Our target is a VPA1267 family protein from Pseudomonadota: MANGRQLSRENFETFLVWMASKSDQDFQSLESRGVLSRTKVSRECGFSKSSLDQNPHIKKALRTLESELRDRGVLPSLVKRS

We start from this 72-residue minibinder: NSEFEILVKIAKKMLEALKKNDLDDDEALDILLRIVSELMKSRDPEMRKLAINLVSEYIEIRKEIEEKEKNQ

Co-folded model of the target and the binder:
């Protein structure tokens, strides 16, 4: 069995290739309630949602990606309006 | 433009440091993420190709390192 660091690294590599292959329109189709659906992302990357949610590098990458997509108007702002 | 040239230089230095075992694996992944994220801000499709190529080069270097460890 590969160690956890090796598996975590391999999943992050898969995620990065996936992320770089997507258009803004693709990301918009993955939007759910202001964020990218973790269920859809994990399905497209080919690993479990648990593996995606527990990977610190993927968590950081998704936060960065979502921030950039909001800055470009692809995802809606998370700021609550009053 | 010069921002992308700087990113390419950083990427080359990161890959060289990884080959020399002079870079922590987590630091290498963080640098890789930063560079890929910056490249994806561009609307130029060549920047996406560059990002995918960078990740592919990193993967090949990791495979070489792991293969060398197996053959020892």
């Amino acid at each position: 069995m590969a160690n956890g660091r090796q598996l975590s690294r391999e999943n992050f590599e898969t995620f990065l290739v996936w992320m770089a292959s997507k258009s803004d329109q693709d990301f918009q189709s993955l939007e759910s309630r202001g964020v990218l659906s973790r269920t859809k992302v994990s399905r497209e990357c080919g690993f479990s949602k648990s593996s995606l949610d527990q990977n610190p590098h993927i968590k950081k990458a998704l936060r960065t990606l979502e921030s950039e997509l909001r800055d470009r108007g692809v995802l809606p702002s998370l700021v609550k309006r009053s | 433009n010069s921002e992308f040239e700087i990113l390419v230089k950083i990427a080359k230095k990161m890959l060289e440091a990884l080959k020399k075992n002079d870079l922590d694996d987590d630091e290498a992944l963080d640098i890789l993420l930063r560079i890929v994220s910056e490249l994806m801000k561009s609307r130029d499709p060549e920047m996406r190709k560059l990002a995918i190529n960078l990740v592919s080069e990193y993967i090949e270097i990791r495979k070489e390192i792991e293969e060398k460890e197996k053959n020892q």

The site is mostly helical. The target's F12, L16, V17, M19, A20 and A61 form a nonpolar patch, bordered by charged residues such as R5, R9, E13, K60, E68 and R72. The binder covers it with its second helix, which bears L29, L33 and M40, and its third, which bears I52, V55 and Y58. Every structure and outcome you will see is computed, and none is measured in an assay.

## Round 1

It is through M40V+I59N that we first modify the binder, and its predicted affinity holds steady. The shorter valine keeps the target's A20 but loses M19 and F27, while the binder's V36 picks up M19, perhaps compensating. Asparagine at 59 meets the target's E13 as isoleucine did. The starting design remains the current lead.

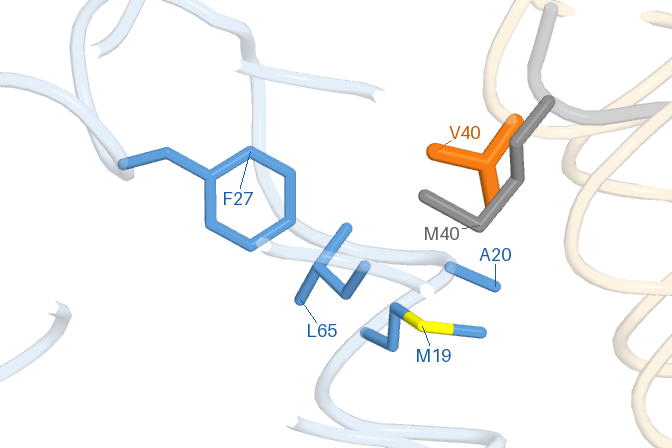
M40V, with the old side chain in gray, the new in orange, and the target's M19, A20 and F27 in blue. These views use one predicted model apiece and draw its polar contacts as dashes; the text follows the consensus of the predictions, so the two can differ.

## Round 2

The D24N+L29F+L33Y+M40E variant is predicted to bind far worse. No reliable pose emerges, so we have only the old contacts to reason from. Rings may crowd the space where L29 met the target's F12 and L33 its A61, and glutamate at 40 would bring charge to the target's nonpolar M19, A20 and F27.

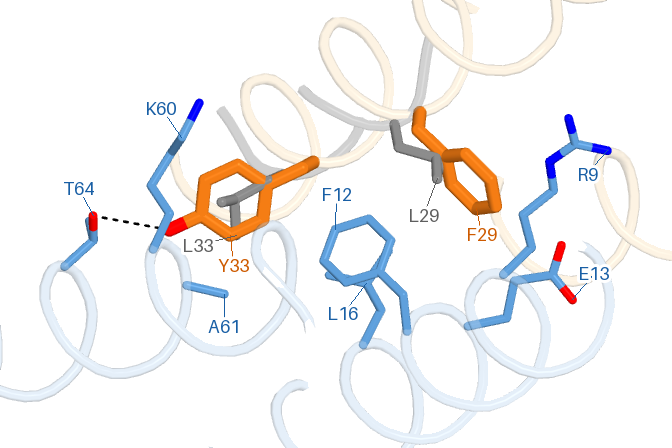
L33Y and L29F, with the target's F12, L16, K60 and A61.

## Round 3

The D26W+I52F+Y58R+I59H mutant is expected to bind far less avidly than the current lead. Tryptophan spreads across the target's S8, R9, F12 and H57 but gives up the hydrogen bond to H57. Arginine pairs with the target's E13, yet sits near its positive R9. F52 adds the target's S21, while H59 loses E13. Added contacts alone do not ensure a better prediction.

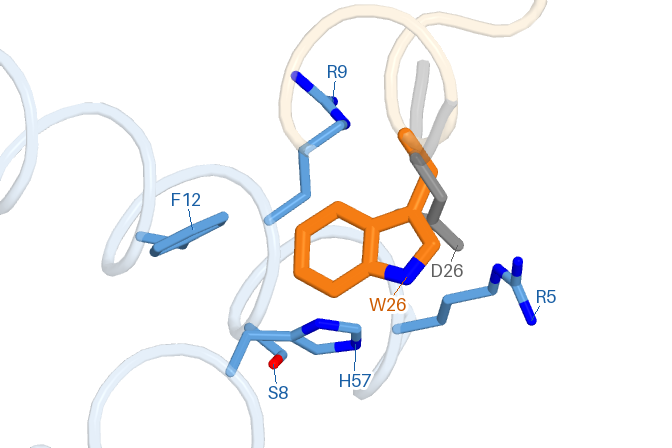
D26W near the target's R9, F12 and H57, with the old binder overlaid on the new pose.

## Round 4

Y58F+E66D: a better binder, by prediction, and now the current lead. Both substitutions lie on the third helix. The ring, without its hydroxyl, still rests on the target's E13, and the shorter acid still forms a salt bridge with the target's R9. These unchanged contacts do not explain the gain.

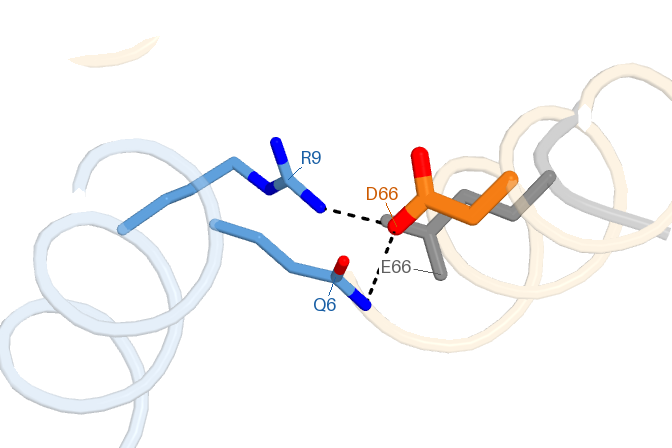
E66D, with the target's Q6 and R9.

## Round 5

With I59V+K70E, the binder's modelled affinity stays about level. Valine preserves the contact with the target's E13, and glutamate near the binder's end only grazes the target's Q6. As in round 1, position 59 seems tolerant. We keep neither substitution.

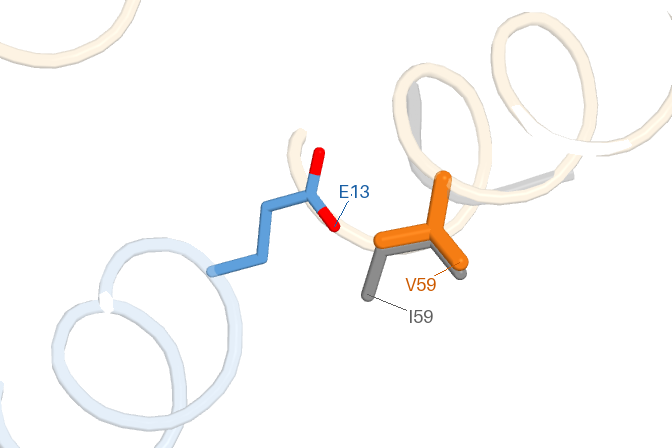
I59V beside the target's E13.

## Round 6

The D30L+L33E+M40K+R62Y variant is predicted to bind much worse, and cannot be placed on the target with confidence. Leucine at 30 cannot supply aspartate's hydrogen bond to the target's H57 or its salt bridge to K60. Positions 33 and 40 also turn from nonpolar to charged, and burying a charge usually costs energy. Any of these might contribute.

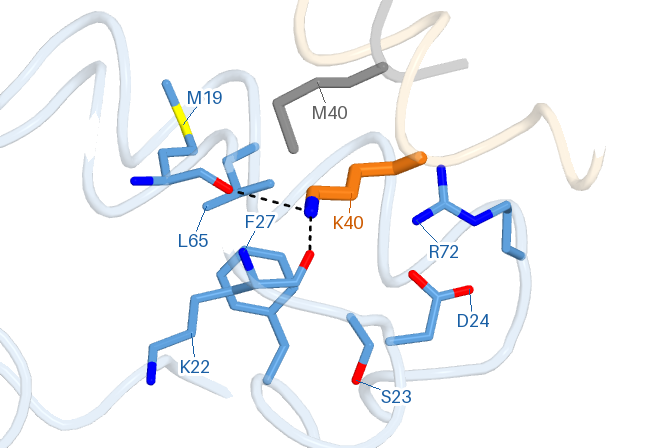
M40K, with the target's M19, K22, D24 and F27.

## Round 7

The D25E+L33Y+I59H+D66E mutant is expected to bind less avidly than the current lead. Tyrosine leaves the target's K60 for F12 and L16, and the binder's D26 and D30 lose their hydrogen bonds to the target's H57. E25 keeps its salt bridge to the target's R9, but E66 does not. These losses may outweigh gains such as H59's hydrogen bond to the target's E13.

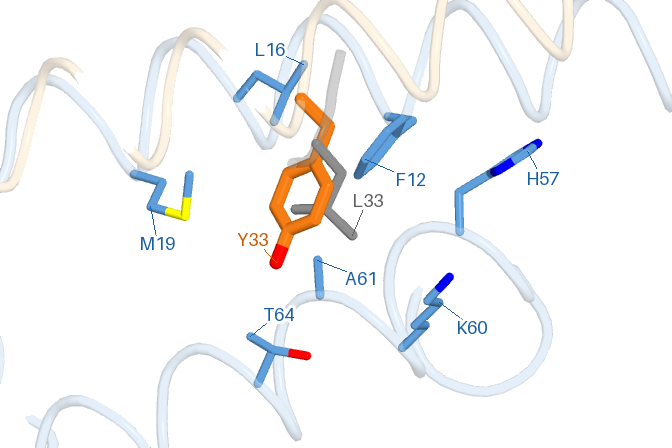
L33Y among the target's F12, L16, K60 and A61.

## Round 8

L29M+M40L+V55I+I59A: a stronger predicted binder, which becomes the current lead. M29 retains the target's R9, F12 and H57, while L40 keeps M19 and A20 but lets go of F27. Isoleucine, a carbon larger than valine, reaches the target's E13 as well as L16 and V17, and A59 still touches E13. The nonpolar face may fit more snugly, though we cannot credit any one substitution.

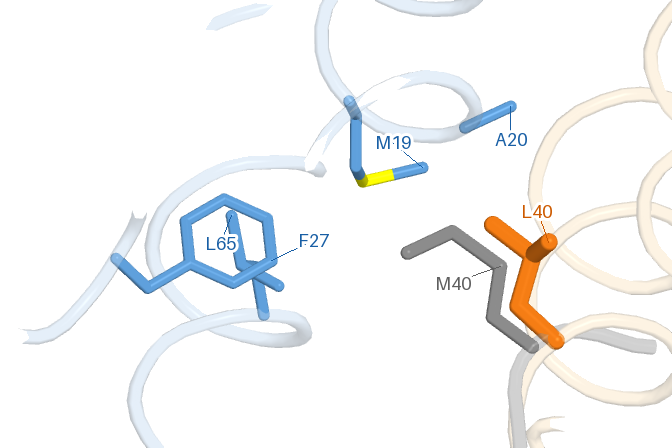
M40L, with the target's M19, A20 and F27.

## Round 9

It is through V36F+R43Y+I55M+R62E that the binder changes next, and its computed affinity falls sharply. There is no trustworthy pose to inspect. The binder's loop residue R43 had bonded to the backbone of the target's K22 and formed a salt bridge with its D24, a pairing tyrosine cannot make. Reshaping positions 36 and 55 might also disturb the packing.

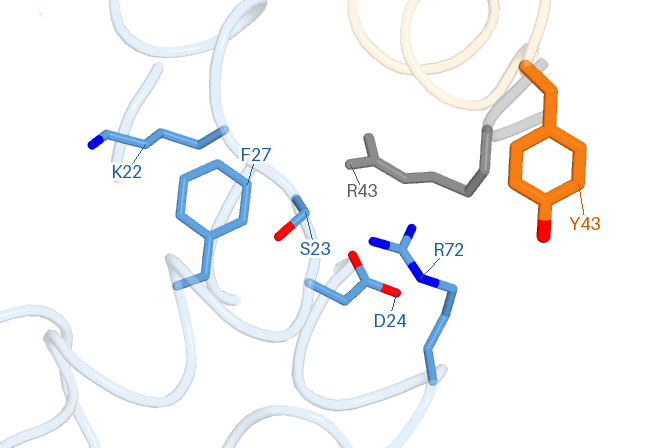
R43Y, with the target's K22, D24 and R72.

## Round 10

The M29L+L33Q+S37K+R43Y variant binds far worse in the prediction. L29 keeps the same partners, K37 gains a salt bridge to the target's E68, and Y43 hydrogen-bonds to the target's R72 while losing K22 and D24. Glutamine at 33 leaves the target's K60 and A61 for F12 and L16, plausibly a poor environment for a polar amide.

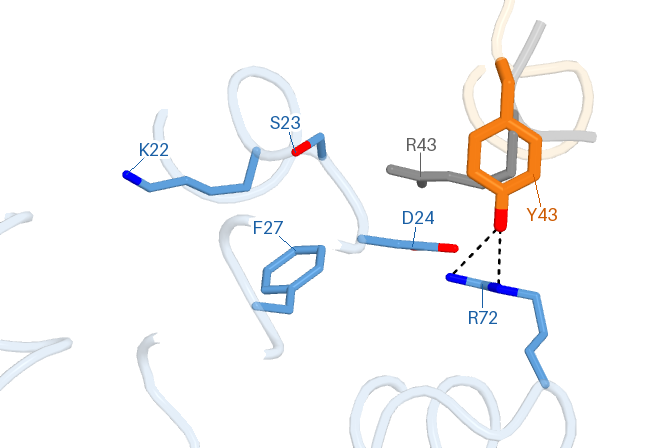
R43Y alongside the target's D24, F27 and R72.

## Round 11

The L33H+R62M mutant is expected to bind about as well as the current lead, which stays in place. Histidine keeps the target's K60 and A61 and adds T64, so position 33 can apparently accept some polarity. Methionine still lies against the target's R9 and removes a like-charge encounter, but the binder's D25 loses its salt bridge to that arginine. The effects may cancel.

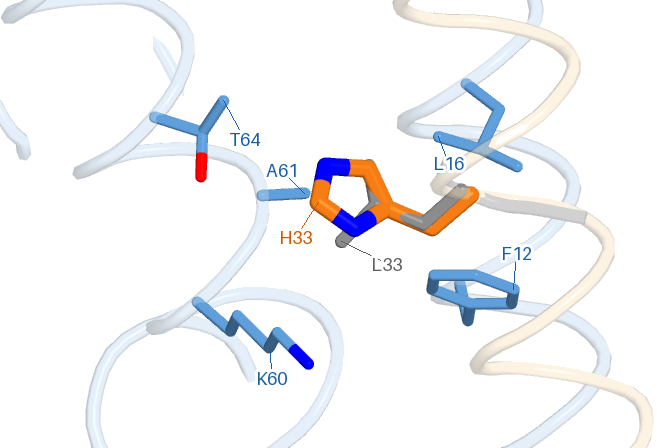
L33H, with the target's K60, A61 and T64.

## Round 12

N21E+D25E+R48K+R62M: better computed binding, and we carry all four substitutions forward. The longer E25 keeps its salt bridges to the target's R5 and R9 and now also lies along R9. M62 meets that arginine without repelling it, and the binder's F58 joins in. K48 bonds to the target's backbone at K22 instead of A20, while E21 makes no lasting contact. A better setting for the target's R9 is a plausible explanation, although D25E and R62M each appeared earlier in variants that did not improve.

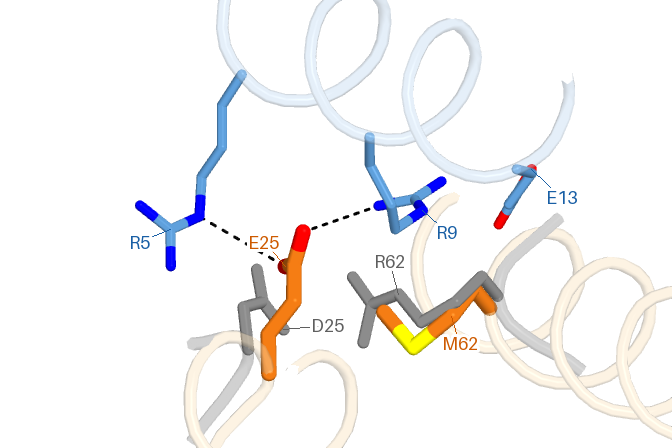
D25E and R62M around the target's R5, R9 and E13.

## Round 13

We modify the binder through E25D+L33F, and its predicted affinity falls. The shorter aspartate holds the target's R5 but loses R9. Phenylalanine reaches the target's L16, M19 and T64 but gives up K60, as tyrosine and glutamine did. Either substitution could be responsible.

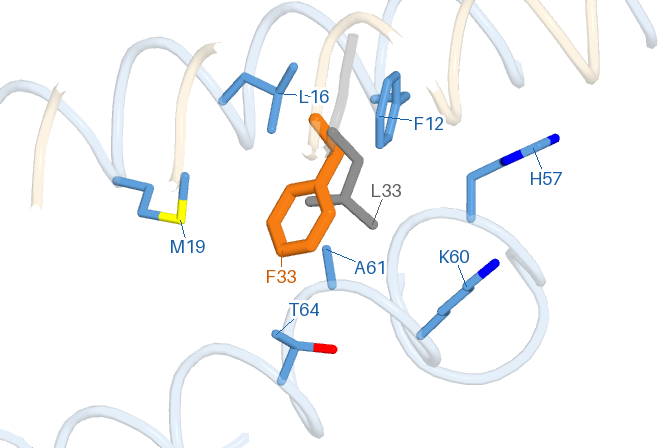
L33F among the target's L16, M19, K60, A61 and T64.

## Round 14

The S37R+L40Y+K41Y+A59K variant is modelled as binding far worse. Yet R37 and K59 gain salt bridges to the target's E68 and E13, respectively, and both tyrosines find partners. Y40 loses the target's M19, and the binder's I52 comes off the target's A20. Crowding is possible, but the contacts do not readily explain so large a drop.

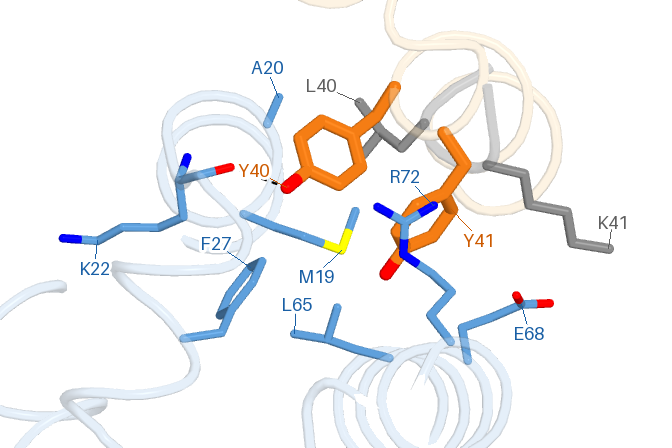
L40Y and K41Y, with the target's A20, F27, E68 and R72.

## Round 15

The D26F+I55L+A59G+D66E mutant is expected to bind much less avidly than the current lead. The binder shifts on the target, and neither F26 nor D30 hydrogen-bonds to the target's H57. L55 loses the target's E13, although E66 retains the salt bridge to R9. Glycine, with its flexible backbone, may also loosen the third helix.

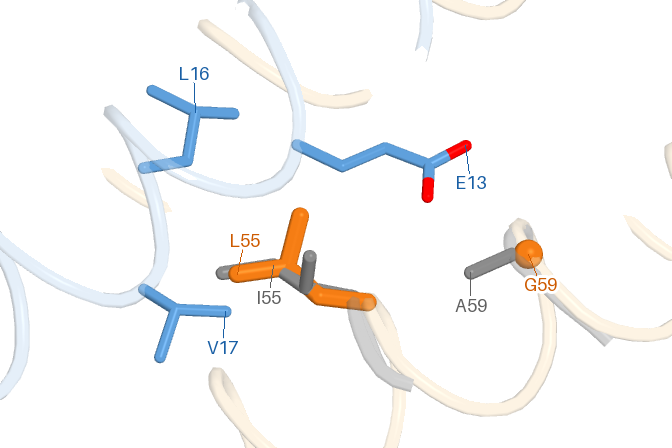
I55L and A59G opposite the target's E13, L16 and V17.

## Round 16

L40D+K48Q+F58L+K70G: a far weaker predicted binder. Aspartate only brushes the target's M19 and A20, a nonpolar surface that probably suits leucine better. L58 loses the target's R9 and scarcely reaches E13. Q48 still finds the target's backbone, now at A20, so lost packing seems the likelier cause.

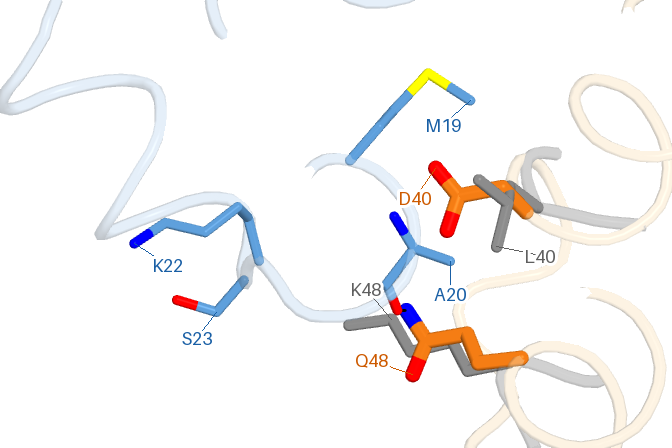
K48Q and L40D, with the target's M19, A20 and K22.

## Round 17

It is through L33V+I52G that the binder is trimmed, and its computed affinity drops. Valine keeps the target's A61 but trades K60 for F12. Glycine has no side chain to cover the target's A20 and may weaken the helix. We keep the current lead.

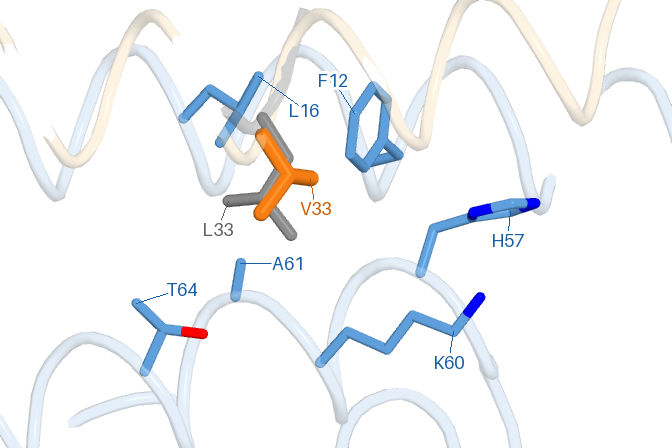
L33V, with the target's F12, K60 and A61.

## What this target wants

The best design overall comes from round 12 and includes the substitutions from rounds 4 and 8. It is predicted to bind far better than the start, with a confidently modelled interface.

Here is its sequence: NSEFEILVKIAKKMLEALKKEDLDEDEAMDILLRIVSELLKSRDPEMKKLAINLISEFAEIMKEIDEKEKNQ

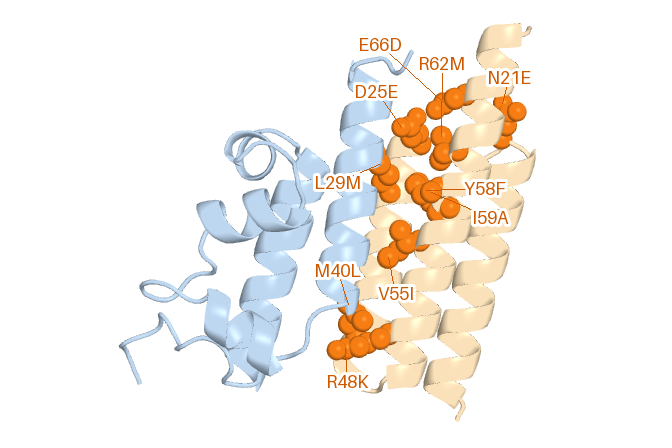
The whole final complex, with the target in pale blue, the binder in pale orange, and side chains that differ from the start as orange spheres.

Because substitutions always came in groups, the preferences at single positions are inferences. The predictions favor a center of medium-sized nonpolar side chains: M29 on the target's F12, L32 and I55 on its L16, and L40 and I52 on its A20. At binder position 33 they favor a side chain that touches the target's K60 and A61, as leucine does and histidine also can.

At the rim, they favor surrounding the target's R9 with acids, E25 and D66, and uncharged packing partners, F58 and M62. They also favor keeping D26 and D30 to hydrogen-bond with the target's H57, with D30 pairing with its K60 as well.

On the binder, the predictions argue against charge or a bulky ring at 40, large aromatics at 26 or 33, and glycine within the third helix. New salt bridges at the edge do not appear to make up for disturbed packing in the center.